# Side-chain substitutions in a minibinder against a VbhA domain protein

The target was an antitoxin VbhA domain-containing protein from Mesorhizobium. Its largely helical site comprised a hydrophobic patch bordered by an arginine cluster and a basic C-terminus, with a neighboring surface formed by an acidic loop and the N-terminal helices.

Target sequence: MRALIGAHEATYVGLHRVVHQAGSSSHERKRADRIEQEALLAICSYPAISRGDRRAKADYLLTAEARGELDLEEHMQAILHSMKR

Starting binder, 94 residues: MREELEEILDFIRQKDFEAAEAAIEEFAERFGGTREGVAVALMALKQLDEILENGITDPEAIEEAVREIEEYYDRVMAGRRRNPSGLSDYKANR

Predicted structure:
Amino acid sequence: MRALIGAHEATYVGLHRVVHQAGSSSHERKRADRIEQEALLAICSYPAISRGDRRAKADYLLTAEARGELDLEEHMQAILHSMKR
Amino acid sequence: MREELEEILDFIRQKDFEAAEAAIEEFAERFGGTREGVAVALMALKQLDEILENGITDPEAIEEAVREIEEYYDRVMAGRRRNPSGLSDYKANR
Repeated sequence: MRALIGAHEATYVGLHRVVHQAGSSSHERKRADRIEQEALLAICSYPAISRGDRRAKADYLLTAEARGELDLEEHMQAILHSMKR
Repeated sequence: MREELEEILDFIRQKDFEAAEAAIEEFAERFGGTREGVAVALMALKQLDEILENGITDPEAIEEAVREIEEYYDRVMAGRRRNPSGLSDYKANR
């Protein structure tokens, strides 16, 4: 769980930098965006079994939700599917 | 949605944590097609897992967890972002 969160944090910082960088191209932004989306999807899909992993996953995703950044249907469906026992 | 949430909260108050977990799963199945439903399910699960991980049995601590879920539900249903920063504008406009 923590490795996936760390990976997404890196892609989030990378996307933030590209989006706010003067002279970045549309292709660079789209690529960084896809990388960030895939890293977040990996977290959403992770089958957290231990209560520590479930709590860390929920806490991280709720942080994204508070920013309004947990809104893609693919991510929401992955979360829902991962909650089933 | 509120009625189903109250069912989860009642199980938590009764310390019937297996029933609470099952009720959260059912809630997520039923309401997980919306951002609000997913968010509320995640908050309920987080609070339940904190109770179970830490072995919390104190009635005041249980009510605190219930209050956290209720307050979160109210914020989510009001539709207000609490911390719009980082990439929020970019993601909204892509």

Binder helix 3 lay across the hydrophobic patch and reached target Arg51, Arg54 and Arg55. Helix 2 faced the target's C-terminus, while helix 5 and the loop before it covered the neighboring surface. All complexes were modelled, so the contacts and binding outcomes are predictions rather than measurements.

Each variant was made from the incumbent, the best design at that point, and compared with it. Residues belong to the binder unless marked as the target's.

## The binder loop and the target's basic rim

Arg82Lys left predicted binding unchanged, and the starting design remained the incumbent. Arg82, in the loop before helix 5, had only grazed target Ala66, and lysine found no lasting partner. The arginine apparently contributed little that could be lost.

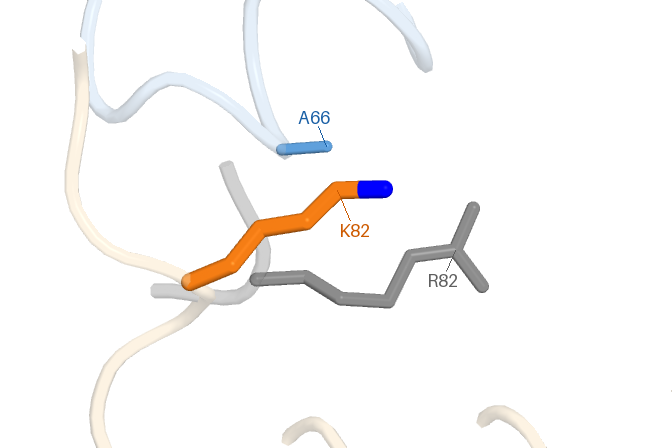
Arg82Lys beside target Ala66, with the old side chain in gray, the new one in orange and the target in blue. Dashes in these pictures mark polar contacts in a single prediction; the description keeps to bonds found in a majority of the models.

Glu25Arg + Asp49Ile ranked lower. In helix 3, Asp49 had formed salt bridges with target Arg51 and Arg54, whereas isoleucine simply rested against target Arg54 and Arg55. In helix 2, Glu25 had leaned on target Arg85, while arginine only brushed target Met83 and Lys84. Removing acids and adding a positive charge opposite a basic surface plausibly hurt, though the two effects were not separated.

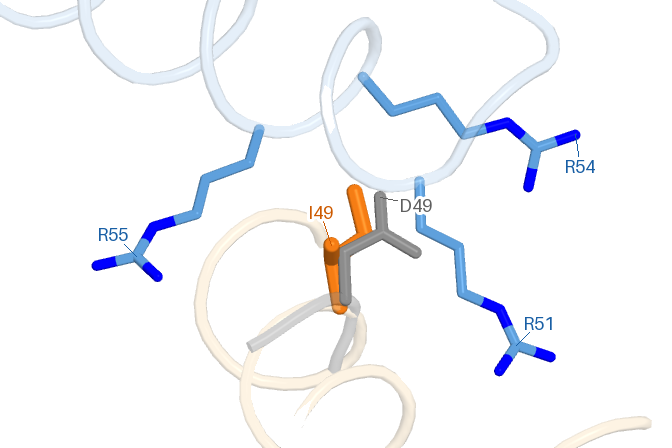
Asp49Ile with target Arg51, Arg54 and Arg55.

With Ala22Asp + Glu50Tyr, predicted binding improved, and this variant became the incumbent. Ala22 in helix 2 had made no stable contact, but aspartate formed a salt bridge with target Arg85. Tyr50 in helix 3 lay against target Arg55, as the glutamate had. Nearby, Glu25 gained contact with target Lys84 and a hydrogen bond to the backbone of target Arg85. The benefit could have come from the new charge pair, from an aromatic ring suited to lying beside arginine, or from both.

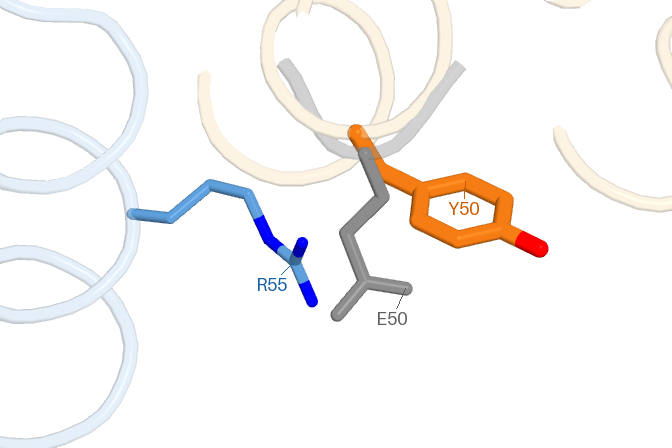
Glu50Tyr next to target Arg55.

## Helix 5 and the end of helix 3

The modelled interface deteriorated with Glu53Ser + Leu87Gln. Ser53 still touched target Arg51 but lacked the glutamate's salt bridge to target Arg55. Leu87 in helix 5 had nestled among target Tyr12, Leu15, His16 and Val19, whereas glutamine made only glancing contact with target Tyr12 and Glu69. A polar amide probably suited that largely nonpolar patch poorly, although the lost salt bridge may also have mattered.

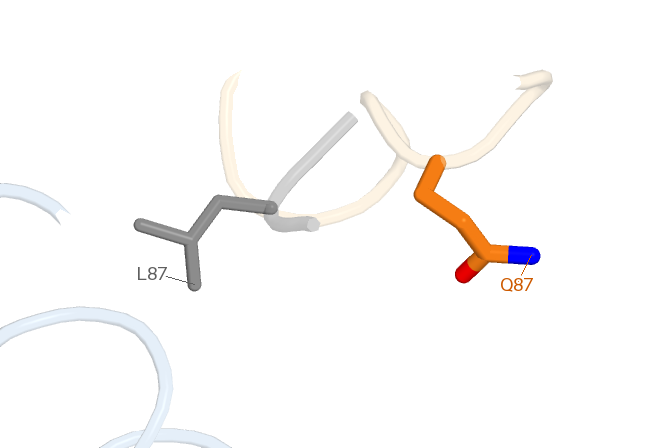
Leu87Gln, with the earlier binder superimposed on the new pose and no target residue near enough to draw.

Leu87Phe + Lys91Arg ranked level with the incumbent and was not kept. Phenylalanine met the same target residues as leucine. Arg91, also in helix 5, preserved the lysine's salt bridge to target Glu36 and its contact with target Glu69. Both substitutions conserved the side chain's general character, and the added bulk brought no evident advantage.

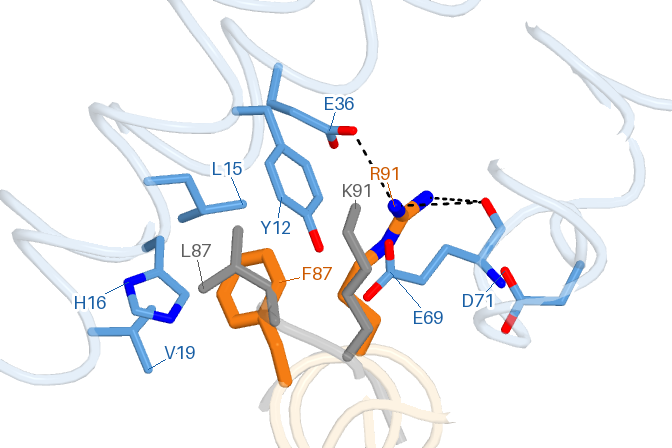
Leu87Phe + Lys91Arg among target Tyr12, Leu15, His16, Val19, Glu36, Glu69 and Asp71.

## Along the face of helix 3

Leu45Ala ranked higher and was carried forward. Leucine had made marginal contact with target Arg54, and alanine was similarly peripheral to target Met83, so the direct contacts did not explain the gain. Elsewhere, Ala28 settled against target Met83 and Lys46 against target Ala58, while Glu25 lost a salt bridge to target Arg85. The smaller side chain may have let the binder helices seat more comfortably.

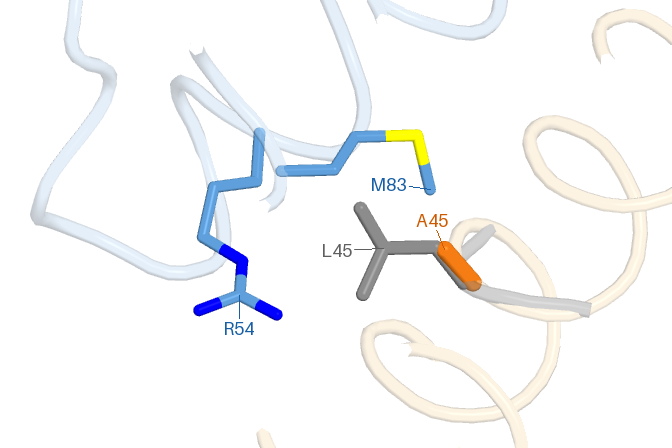
Leu45Ala with target Arg54 and Met83.

Val38Leu + Asp49Met improved the modelled interface, and both substitutions entered the incumbent. Leu38 retained the valine's contacts with target Met76 and Ile79 and extended to target Leu80. Met49 gave up the salt bridges to target Arg51 and Arg54 but stayed against both, and against target Arg55. The backbone of Leu52 also gained a hydrogen bond to target Arg51. Leucine may have covered the hydrophobic patch more fully, and flexible methionine may have fitted along the nonpolar stems of the arginines, but neither was tested alone.

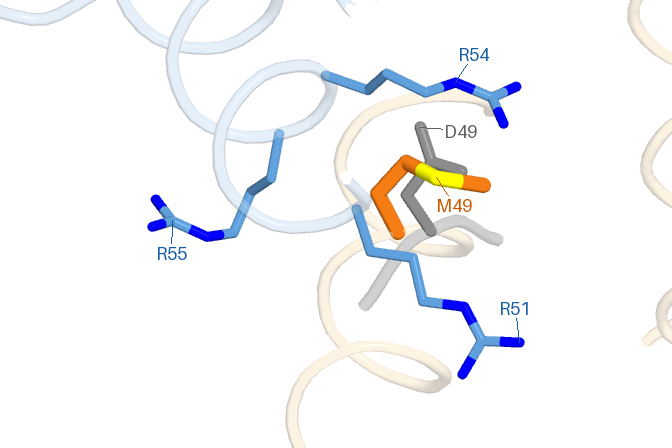
Asp49Met amid target Arg51, Arg54 and Arg55.

## The edges of the site

Predicted binding was sharply reduced by Leu52Glu + Arg94Tyr. Glu52 gained a salt bridge to target Arg51 but lost the backbone hydrogen bond to it. At the binder's C-terminus, tyrosine replaced the salt bridge to target Asp33 with a hydrogen bond and also touched target Lys30. Either exchange could have been costly, and the new charge pair did not rescue the variant.

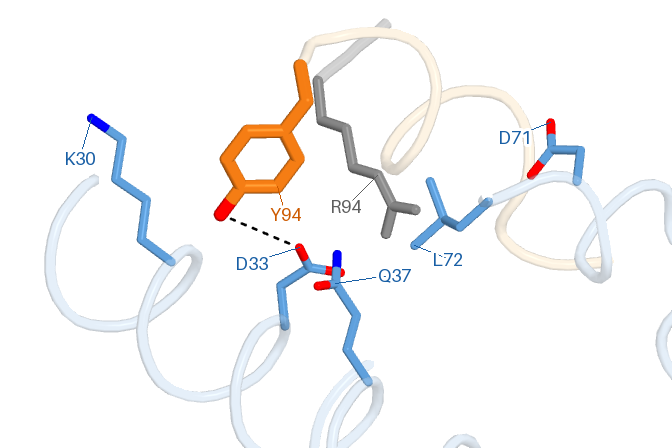
Arg94Tyr with target Lys30, Asp33, Gln37, Asp71 and Leu72.

Glu25Ile made no appreciable difference to the ranking, so glutamate stayed. Isoleucine remained against target Arg85 but lost the hydrogen bond to its backbone and the contact with target Lys84. Those interactions therefore appeared dispensable in this design.

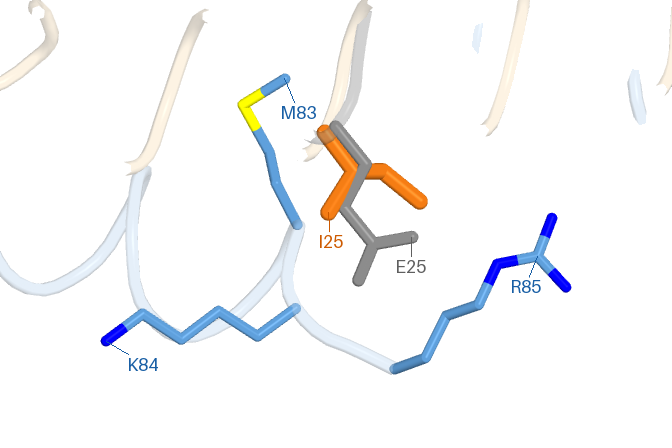
Glu25Ile near target Met83, Lys84 and Arg85.

## Helix 3 and the target's acidic loop

Leu42Val + Glu53Asp ranked far lower. Leu42 had sat in the hydrophobic patch against target Ala58, Leu61 and Leu62; valine lost target Leu61 and touched target Met83 instead. Asp53 preserved the salt bridge to target Arg55. Farther away, Ser88 lost its hydrogen bonds to target Arg67 and Glu69. A poorer fit of the shorter valine was a plausible cause, although the shorter acid could have contributed.

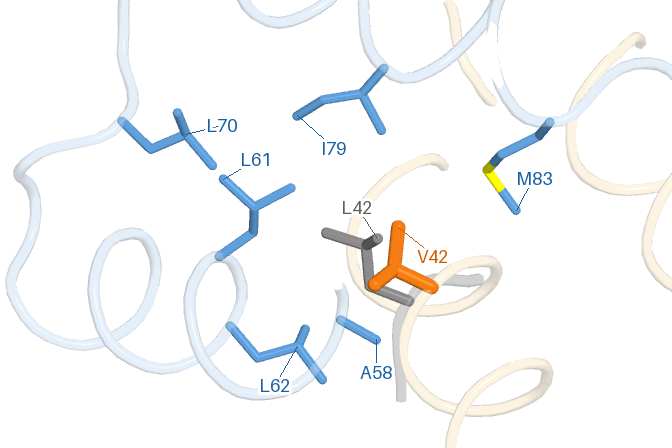
Leu42Val with target Ala58, Leu61, Leu62, Leu70, Ile79 and Met83.

Tyr50Pro + Ser88Arg reduced predicted binding. Proline still touched target Arg55, but it lacks an amide hydrogen and tends to distort helices. In helix 5, Arg88 traded the serine's side-chain hydrogen bonds with target Arg67 and Glu69 for a hydrogen bond to the backbone of target Gly68 and a salt bridge with target Asp71. The contacts of Glu53 shifted too, consistent with a disturbance of helix 3 without proving one.

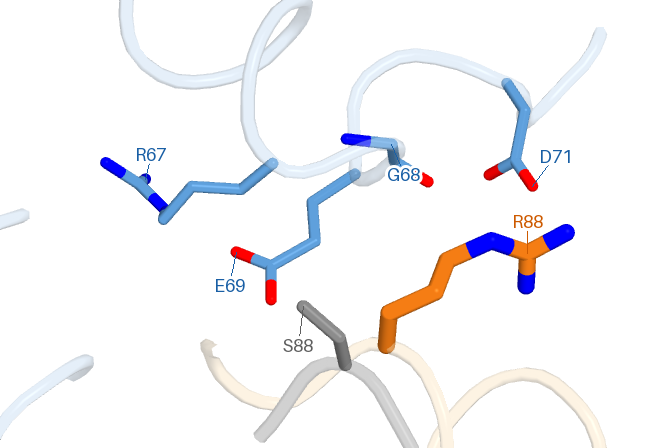
Ser88Arg beside target Arg67, Gly68, Glu69 and Asp71.

Met49Asp + Arg82Val ranked below the incumbent. Aspartate restored the salt bridges to target Arg51 and Arg54, while Val82 lost the arginine's contact with target Ala66. Hydrophobic contacts also thinned, as Leu38 parted from target Leu80 and Leu42 from target Leu61. This suggested that methionine served position 49 better than charge pairing did, although the loop substitution may have shared responsibility.

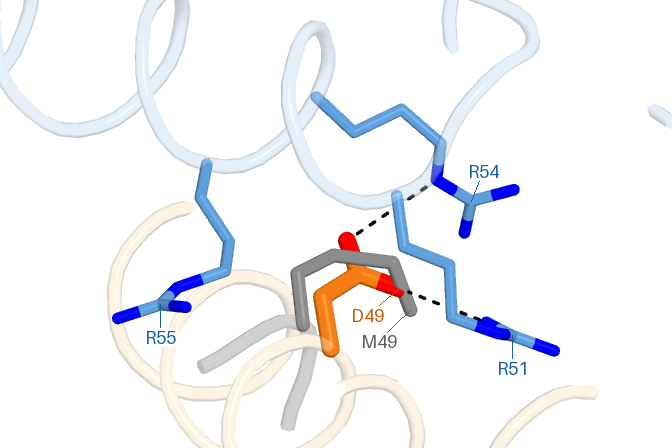
Met49Asp facing target Arg51, Arg54 and Arg55.

Predicted binding was unchanged with Met43Glu + Ser88Arg, and neither was retained. Glu43 in helix 3 lay against target Leu62, as methionine had. Arg88 kept only the hydrogen bond from its own backbone to target Glu69. The serine hydroxyl thus seemed nonessential, which made proline the likelier liability in Tyr50Pro + Ser88Arg.

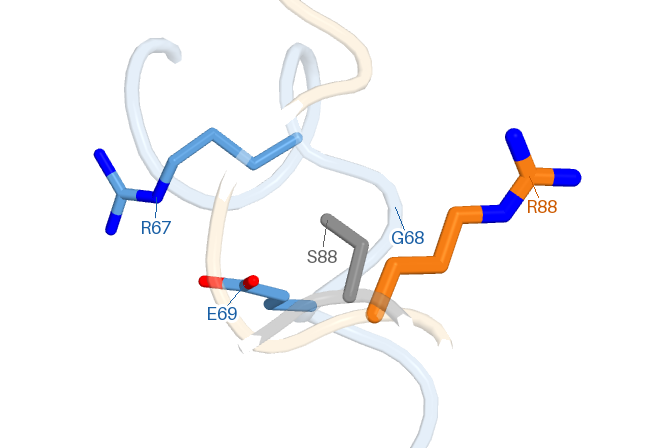
Ser88Arg with target Arg67, Gly68 and Glu69.

## Helices 2 and 3 across the basic rim and hydrophobic patch

With Leu52Val + Glu53Thr, the modelled interface deteriorated markedly. Both new residues touched target Arg51, but position 52 lost its backbone hydrogen bond to that arginine, and position 53 lost its salt bridge to target Arg55 and its contact with target Gly52. Valine and threonine branch at the beta carbon and are less favorable in helices, so altered local geometry may have compounded the loss of charge.

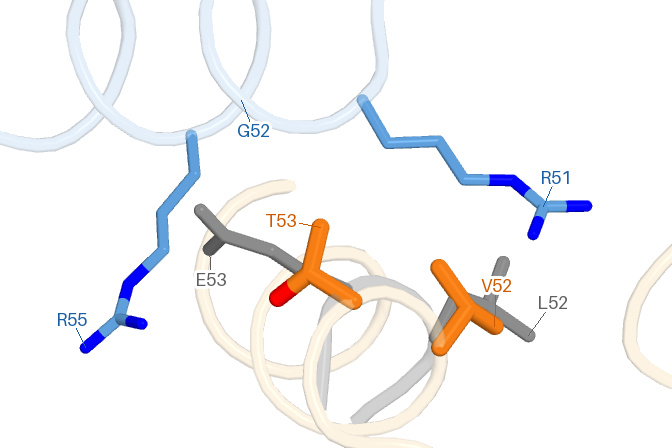
Leu52Val + Glu53Thr near target Arg51, Gly52 and Arg55.

Glu36Ala + Met43Glu ranked about the same, leaving the incumbent in place. Binder position 36 had no persistent target contact with either side chain, and Glu43 again took over the methionine's contact with target Leu62. The methylene groups of glutamate were perhaps enough for that role.

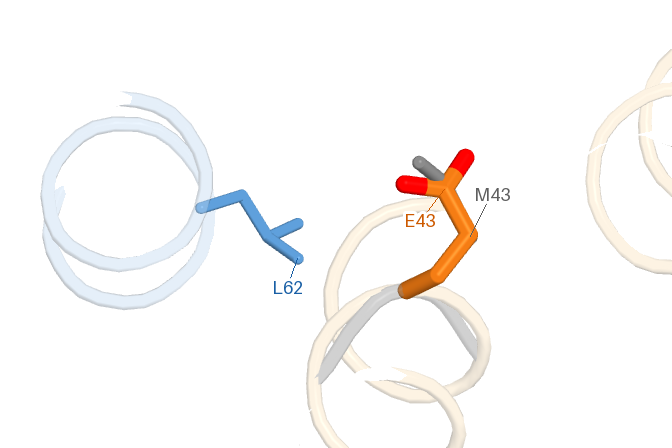
Met43Glu next to target Leu62.

Gly32Leu + Leu42Val greatly reduced predicted binding. Gly32 in helix 2 had scarcely reached target Met76 and Leu80, and leucine made firmer contact with the latter. Val42 held on to target Ala58 and Leu62 but again lost target Leu61. The repeated drop strengthened the case against valine, although replacing a glycine near the end of a helix could have carried its own cost.

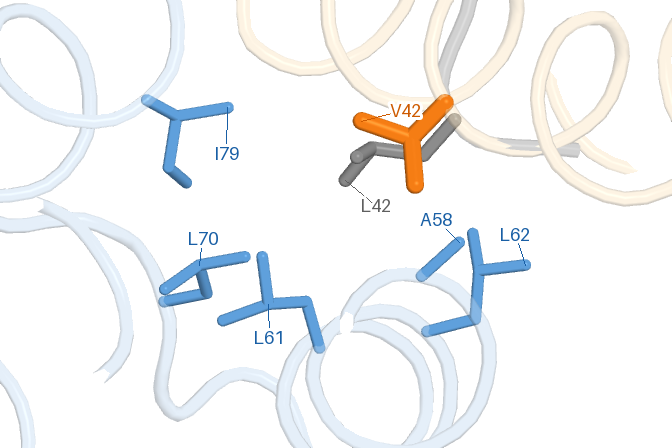
Leu42Val among target Ala58, Leu61, Leu62, Leu70 and Ile79.

The Glu21Arg + Leu42Ile variant ranked far lower. Glu21 in helix 2 had formed salt bridges with target Arg54 and Arg85; arginine removed them and placed a like charge beside target Arg85. Ile42 gained target Ile79 but, like valine, missed target Leu61. Charge repulsion and a poorer fit were both plausible. Since isoleucine matches leucine in size, any penalty at position 42 presumably arose from shape.

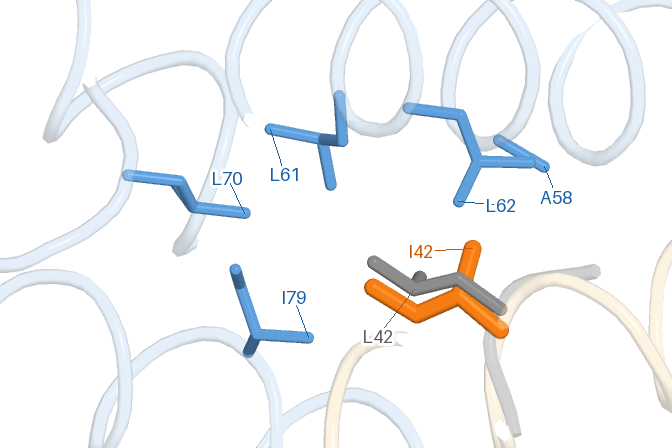
Leu42Ile with target Ala58, Leu61, Leu62, Leu70 and Ile79.

Glu18Ala left predicted binding essentially unchanged and was not adopted. Neither side chain at this helix 2 position engaged the target consistently, suggesting that an acid merely near the basic rim added little.

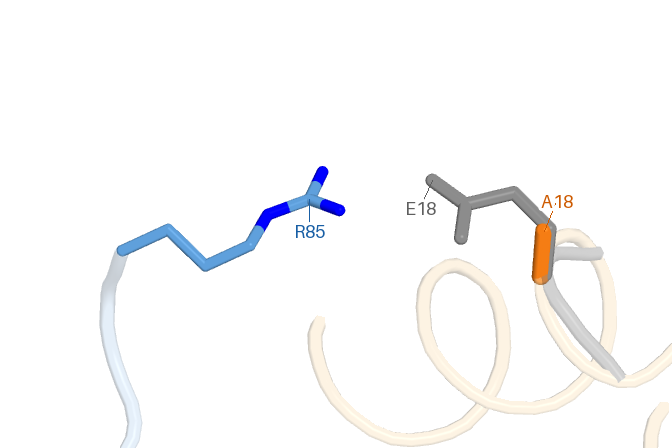
Glu18Ala with target Arg85.

## The whole interface

The best design carried Ala22Asp + Val38Leu + Leu45Ala + Asp49Met + Glu50Tyr. It ranked far higher than the starting binder, and its interface was predicted with confidence.

Final sequence: MREELEEILDFIRQKDFEAAEDAIEEFAERFGGTREGLAVALMAAKQLMYILENGITDPEAIEEAVREIEEYYDRVMAGRRRNPSGLSDYKANR

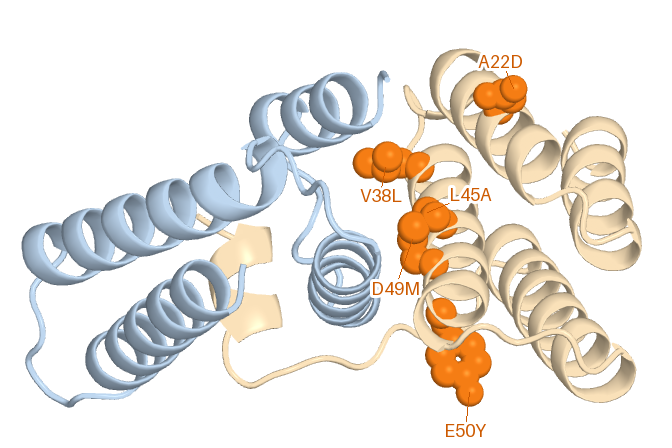
The final complex, with the target in pale blue, the binder in pale orange and the side chains that differ from the start as orange spheres.

The predictions favored a hydrophobic center on helix 3, with Leu42 against target Ala58, Leu61 and Leu62, Leu38 reaching target Leu80, and a small residue at position 45. Only the benefit of Ala45 was isolated; the other preferences were inferred from paired substitutions.

Along the basic rim, they favored Met49 and Tyr50 lying against the target's arginines, Leu52 beside target Arg51, and salt bridges from Glu21, Asp22 and Glu53. On the neighboring surface, leucine or phenylalanine suited position 87, lysine or arginine at 91 paired with target Glu36, and Arg94 paired with target Asp33. Positions 18, 25, 36, 43, 82 and 88 each tolerated at least one replacement.

The predictions disfavored variants with beta-branched residues at 42, 52 or 53, proline at 50, glutamine at 87, or arginine at 21 or 25 facing the basic rim. Variants that introduced an acid at 49 or 52 also ranked lower despite gaining salt bridges, suggesting that a well-fitting nonpolar side chain was the better choice at those positions.